Tuning a nanobody against a DUF1573 domain-containing protein

The target is a DUF1573 domain-containing protein from Flavobacteriales, possibly one domain of it: MKNKLWLGIIALTLFSCEEKKESVKEETKEVAQQEQQNLEQAPVKEPIFSPIRRQEKLIKEAQEKPLTNLVISENHFDFKDIKQGETVEHQFEFTNSGKKPLIISAVKPGCGCTISEYTQEPILPGKKGFVTLKFNAMNFQGMVRKSAEVYANVEQLPIVLTFSANVIPQKK

The starting nanobody, numbered sequentially like the target: QVQLQESGGGLVQAGGSLRLSCAASGSISDFDYAGWYRQAPGKQREFVAISWGNYADYAGSVKGRFTISRDNAKNTVYLQMNSLEPEDTAVYYCNVFDGSTNYWGQGTQVTVSA

Predicted structure:
Amino acid sequence: MKNKLWLGIIALTLFSCEEKKESVKEETKEVAQQEQQNLEQAPVKEPIFSPIRRQEKLIKEAQEKPLTNLVISENHFDFKDIKQGETVEHQFEFTNSGKKPLIISAVKPGCGCTISEYTQEPILPGKKGFVTLKFNAMNFQGMVRKSAEVYANVEQLPIVLTFSANVIPQKK
Amino acid sequence: QVQLQESGGGLVQAGGSLRLSCAASGSISDFDYAGWYRQAPGKQREFVAISWGNYADYAGSVKGRFTISRDNAKNTVYLQMNSLEPEDTAVYYCNVFDGSTNYWGQGTQVTVSA
Repeated sequence: MKNKLWLGIIALTLFSCEEKKESVKEETKEVAQQEQQNLEQAPVKEPIFSPIRRQEKLIKEAQEKPLTNLVISENHFDFKDIKQGETVEHQFEFTNSGKKPLIISAVKPGCGCTISEYTQEPILPGKKGFVTLKFNAMNFQGMVRKSAEVYANVEQLPIVLTFSANVIPQKK
Repeated sequence: QVQLQESGGGLVQAGGSLRLSCAASGSISDFDYAGWYRQAPGKQREFVAISWGNYADYAGSVKGRFTISRDNAKNTVYLQMNSLEPEDTAVYYCNVFDGSTNYWGQGTQVTVSA
């Protein structure tokens, strides 16, 4: 009987706007579930709405490579006033400040933004890479703040980038 | 102080194979990382392959066809290029890092004819 602090996990799930809600209860789980995973060959898929397990997987995958360090000059960008219906983007730059190649392995946008592009090749020591975030203001008005998570072979993950804007409604 | 000598480039027909070598001279006995880049006429230099520790990574356009490897005792890094396509035509550059300095070779021409 392990009650589950699983409800706390549900609270973390609410941080993901992309998740389907749903769920159910859980159960299940623990001792039997861990042993069930050892015994079953079929993948026990984690529920798609378990953002903690997805984040842990992304961190593990990023840190499989030898670690380096990075420096980011800005982790927030303010677009200020923009027109509803406008699409804006901003490029965040990273410098590899360590001694191993820096690999950006994933960029996960939060609600309302998308990734325009990011550096795919290894970023050698002393060199710069980038992540470009894109925001379409069509379905927004007023003040917004959005985020994206960056995963790379560094110790502290995720790296969080944010932007803000004031979306000015357009007349009919 | 470290000098890089690339070899193994040349002319090959599409579908063929080449193996590039990059030998480092001087006092380094092991590389922290090593890689290959290429530059086609009129284009920017682009990433091809990199090796560090027990890991390797490849550009999507060459994954499955090219293999980077290292012989640490000889201070040499290799690029085995199989199933070559005309789009692989470029000058190929070796890059190595000895823990403090990045070194680049002068490049070797690879030409893949149809």

Every structure and binding effect here comes from computation, not measurement.

We begin with tyrosine in place of the binder's Trp52, in CDR2, and glycine in place of Asn95, in CDR3. The variant ranks worse. Trp52 lay against the target's Lys65, Pro66, Pro101 and Ile103, while Asn95 only grazed its Leu124. Now the binder cannot be placed reliably. A smaller ring may cover that patch poorly, but we cannot separate the two changes.

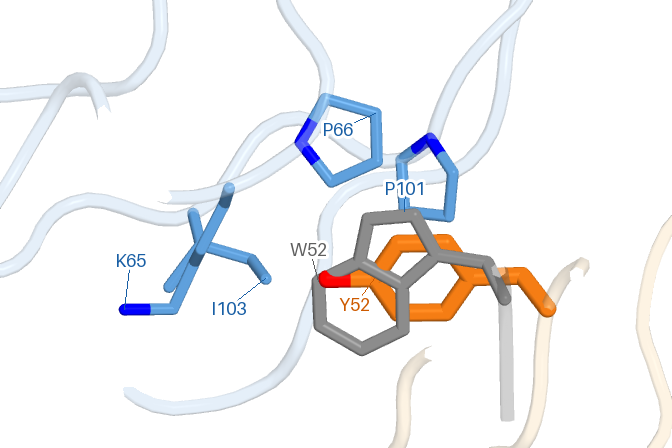
Tyrosine in place of Trp52 near the target's Lys65, Pro66, Pro101 and Ile103, with the old side chain gray, the new one orange and the target's residues blue. Only one of the repeated predictions is pictured each time, with dashes for its possible hydrogen bonds; the description keeps to bonds found in a majority of the models.

Isoleucine in place of Tyr33, in CDR1, brings a large predicted gain. The tyrosine touched the target's Pro101, Leu124 and Pro125. Isoleucine keeps the prolines and trades Leu124 for Lys100, so a compact hydrophobic side chain seems to fit better. Elsewhere, the binder's Asp57 meets the target's Pro122, and its Asn102 hydrogen-bonds to the backbone of Pro125. This becomes the best design so far.

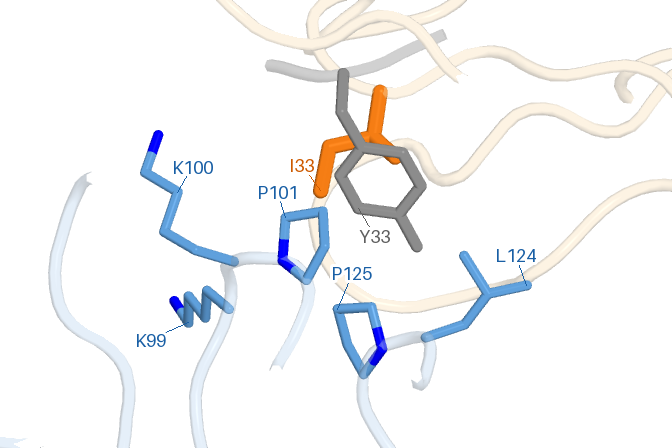
Isoleucine in place of Tyr33, with the target's Lys99, Lys100, Pro101, Leu124 and Pro125.

With valine in place of Tyr55, in CDR2, the design ranks worse. The tyrosine covered the target's Lys65 and Pro66, but valine reaches only the proline, probably because it is too short. The contacts just gained by the binder's Asp57 and Asn102 also disappear. We keep tyrosine.

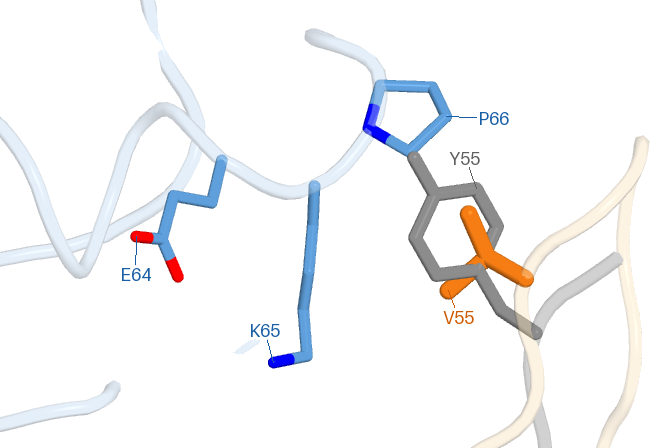
Valine in place of Tyr55, with the target's Glu64, Lys65 and Pro66.

Next comes proline in place of Asp57, also in CDR2, and the result is a large predicted loss. The aspartate rested against the target's Pro122, and the variant has no dependable bound position. Proline restricts the backbone and removes its amide hydrogen, which may distort this stretch. We leave it behind.

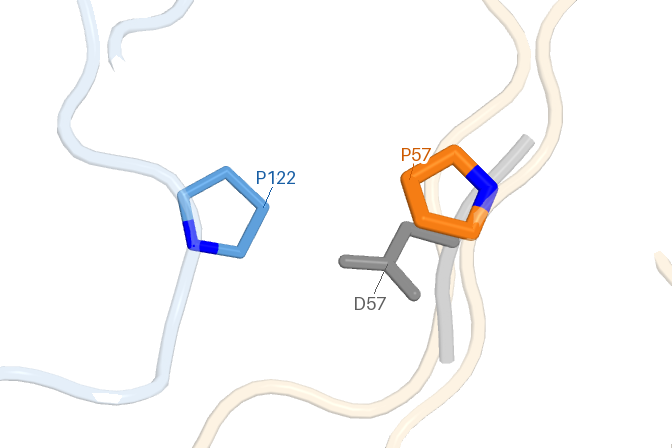
Proline in place of Asp57, beside the target's Pro122.

Now we put aspartate in place of Gly53 and glutamate in place of Asp57, both in CDR2. This variant ranks better. Gly53 had no lasting contact, whereas Asp53 forms a salt bridge with the target's Lys100, taking over from the binder's Asp32. Glu57 exchanges the contact with Pro122 for a salt bridge with the target's Lys65. Both acids meet a complementary charge, though we cannot yet credit either alone. Both enter the best design so far.

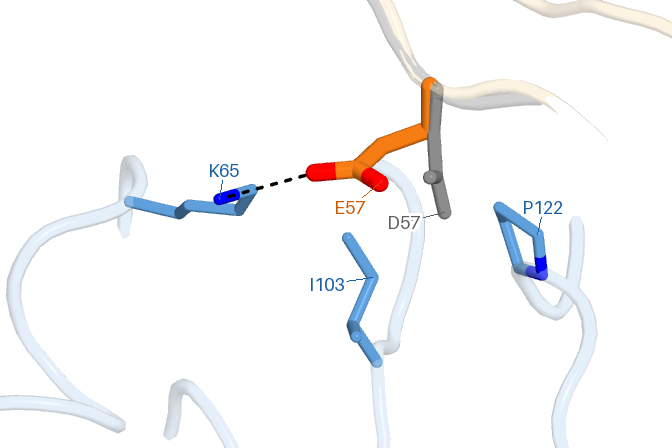
Glutamate in place of Asp57, with the target's Lys65, Ile103 and Pro122.

Putting aspartate back in place of Glu57 leaves the ranking about the same. The shorter side chain gives up the target's Lys65 and returns to Pro122. That salt bridge therefore looks dispensable, and Asp53 is the likelier source of the previous gain. Glu57 stays.

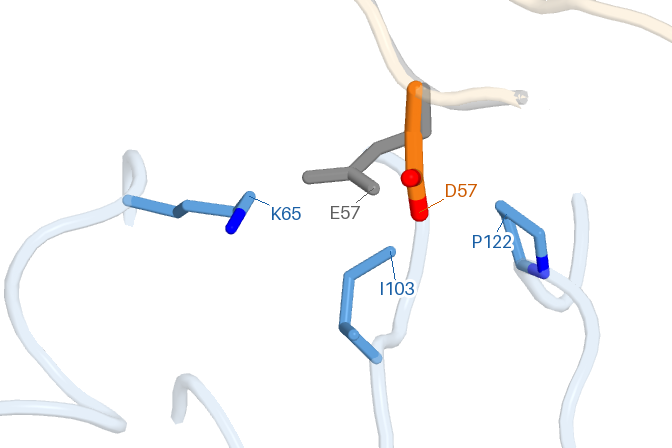
Aspartate in place of Glu57, with the target's Lys65, Ile103 and Pro122.

In CDR3, tyrosine in place of Phe97 and glutamate in place of Gly99 together give a predicted loss. Phe97 touched the target's Lys99 and Pro125, but tyrosine retains only the proline. The binder's Gly99 made a backbone hydrogen bond to that same lysine, while glutamate finds no stable partner despite its opposite charge. Either change could be responsible, and we keep neither.

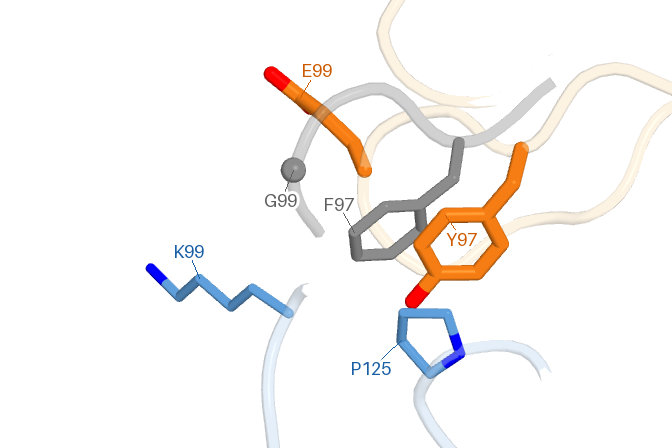
Tyrosine in place of Phe97 and glutamate in place of Gly99, near the target's Lys99 and Pro125.

Leucine in place of Trp52 ranks far worse. The tryptophan spanned the target's Lys65, Pro101 and Ile103, and with leucine no convincing complex emerges. Being hydrophobic is apparently not enough. The broad indole ring seems to matter, which also fits the earlier variant carrying tyrosine here. Trp52 remains.

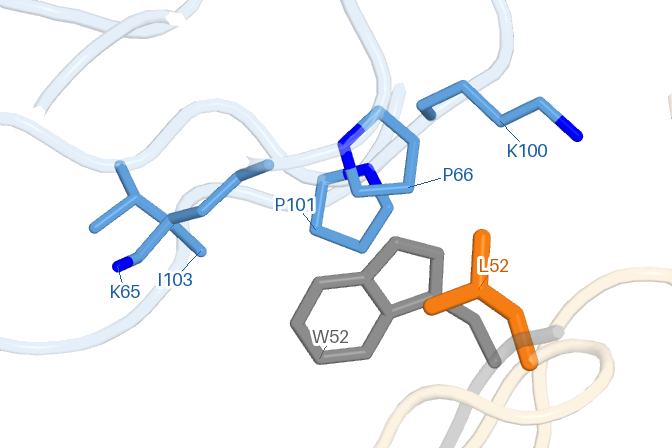
Leucine in place of Trp52, with the target's Lys65, Pro66, Lys100, Pro101 and Ile103.

What about aspartate in place of Asn95? It produces a predicted loss. The faint contact with the target's Leu124 goes, and others shift: the binder's Trp52 touches more of the target, but Tyr55 loses its hydrogen bond to the target's Glu64 backbone and Phe97 leaves Lys99. A charge beside a hydrophobic residue may be unfavorable, so we retain asparagine.

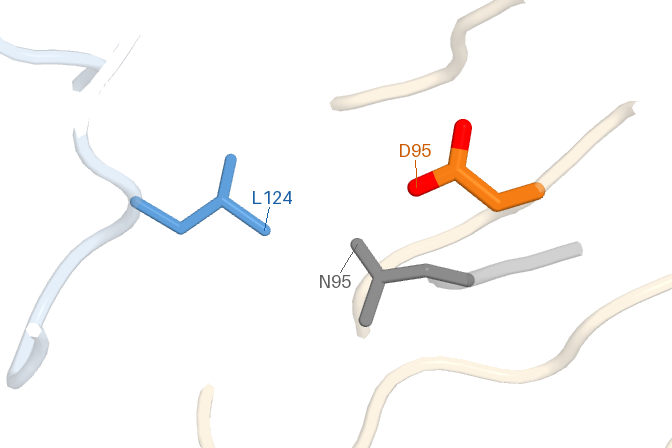
Aspartate in place of Asn95, near the target's Leu124.

Phenylalanine in place of Asn102, in CDR3, makes little difference to the ranking. The hydrogen bond to the target's Pro125 backbone gives way to a ring lying against Leu124 and Pro125. Nonpolar contact appears to compensate for the lost bond, and the best design so far is unchanged.

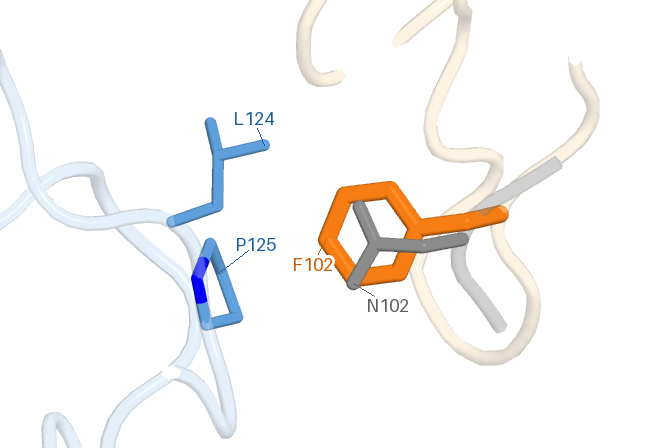
Phenylalanine in place of Asn102, with the target's Leu124 and Pro125.

A large predicted loss follows from arginine in place of Ile33. Isoleucine nestled against the target's Lys100, Pro101 and Pro125, while the variant's placement is uncertain. A long, positive side chain plausibly suits neither the prolines nor the neighboring lysine. We stay with isoleucine.

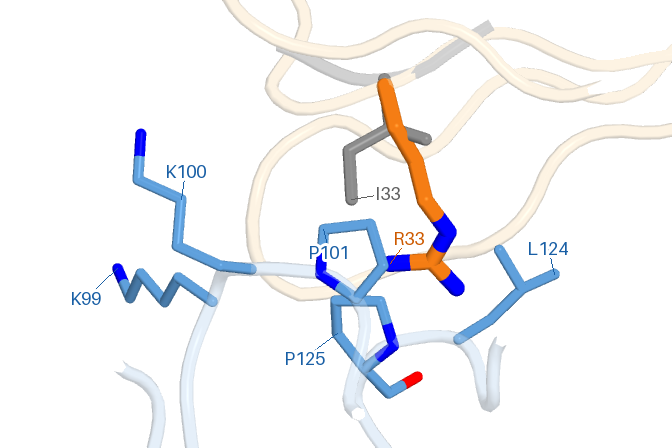
Arginine in place of Ile33, overlaid on the earlier design's pose, with the target's Lys99, Lys100, Pro101, Leu124 and Pro125.

With glutamine in place of the binder's Gly99, the variant ranks worse. The backbone hydrogen bond to the target's Lys99 disappears, and the binder's Phe97 and Asn102 lose contacts too, although Asp32 regains its salt bridge. Neutral glutamine loses the backbone bond just as glutamate did, suggesting that the loop needs glycine's flexibility or small size. Glycine stays.

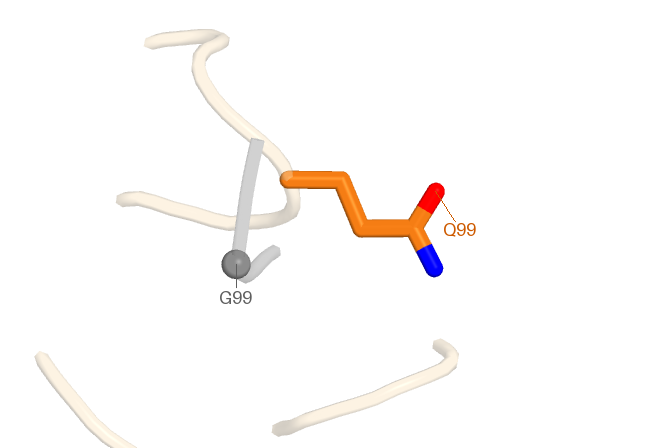
Glutamine in place of Gly99, with no target residue close enough to draw.

For methionine in place of Asn102, we see essentially no predicted change. It touches the target's Leu124 instead of bonding to the Pro125 backbone. As with phenylalanine, the exchange looks even, and we keep asparagine at this tolerant position.

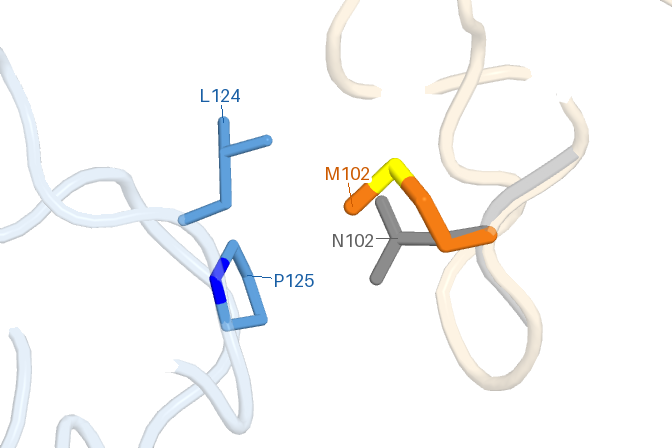
Methionine in place of Asn102, with the old binder overlaid on the new pose beside the target's Leu124 and Pro125.

Phenylalanine in place of Tyr55 ranks about level with the best design so far. The ring still covers the target's Lys65 and Pro66, but the hydrogen bond to the Glu64 backbone is gone. Taken with the valine result, this suggests that the ring matters more than the hydroxyl. Tyrosine is retained.

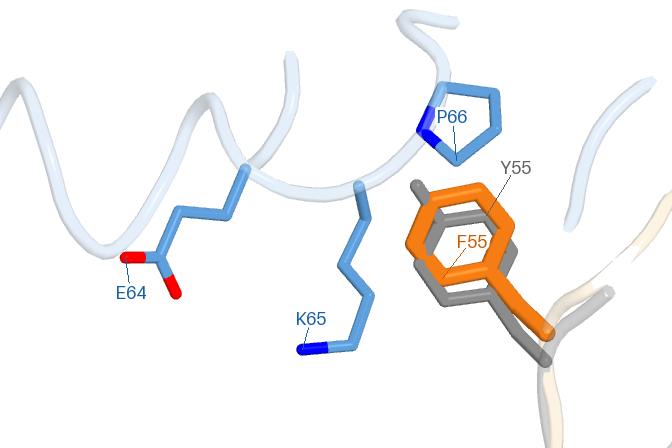
Phenylalanine in place of Tyr55, with the target's Glu64, Lys65 and Pro66.

Glycine in place of Ala34, in CDR1, yields a predicted gain. Neither residue makes lasting contact with the target, so the contacts do not explain it. Removing the methyl group might let the neighboring Ile33 settle differently, but that is speculation. We carry this change forward.

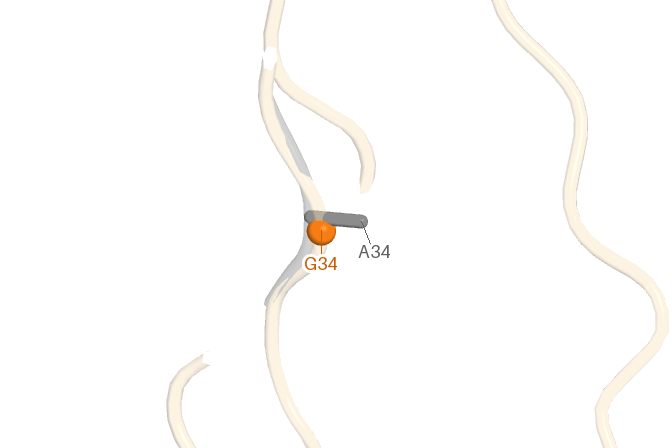
Glycine in place of Ala34, with no target residue close enough to draw.

That gives us the best design overall, with Ile33, Gly34, Asp53 and Glu57. It ranks far better than the start, though its predicted interface is only moderately confident.

Its sequence is: QVQLQESGGGLVQAGGSLRLSCAASGSISDFDIGGWYRQAPGKQREFVAISWDNYAEYAGSVKGRFTISRDNAKNTVYLQMNSLEPEDTAVYYCNVFDGSTNYWGQGTQVTVSA

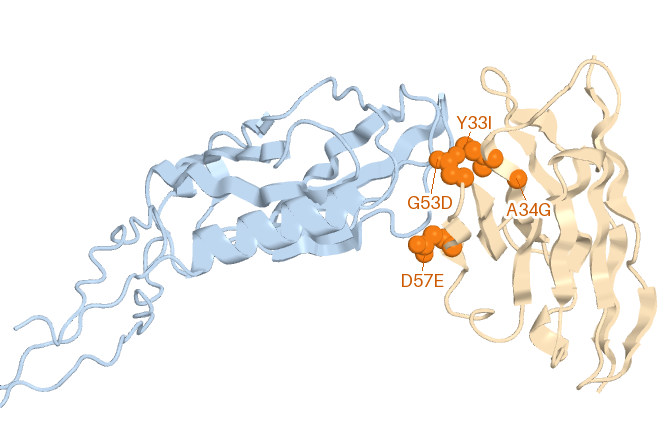
The final complex, with the target pale blue, the binder pale orange and the side chains that differ from the start as orange spheres.

So what does this target want? The site is mostly loops, rich in prolines and lysines, and the predictions favor nonpolar cover with a well-placed acid. On the binder, that means compact isoleucine at 33 against the target's Lys100, Pro101 and Pro125, broad tryptophan at 52 across Lys65, Pro101 and Ile103, and an aromatic ring at 55 over Lys65 and Pro66. Aspartate at 53 supplies the acid for the target's Lys100. The binder's Phe47, Ile50, Phe97 and Trp104 add further nonpolar contact, though none was changed on its own.

The predictions also favor glycine at binder positions 34 and 99, and asparagine over aspartate at 95. Position 57 accepts either acid, and 102 accepts asparagine, phenylalanine or methionine. They argue against arginine at 33, a smaller side chain at 52, valine at 55 and proline at 57.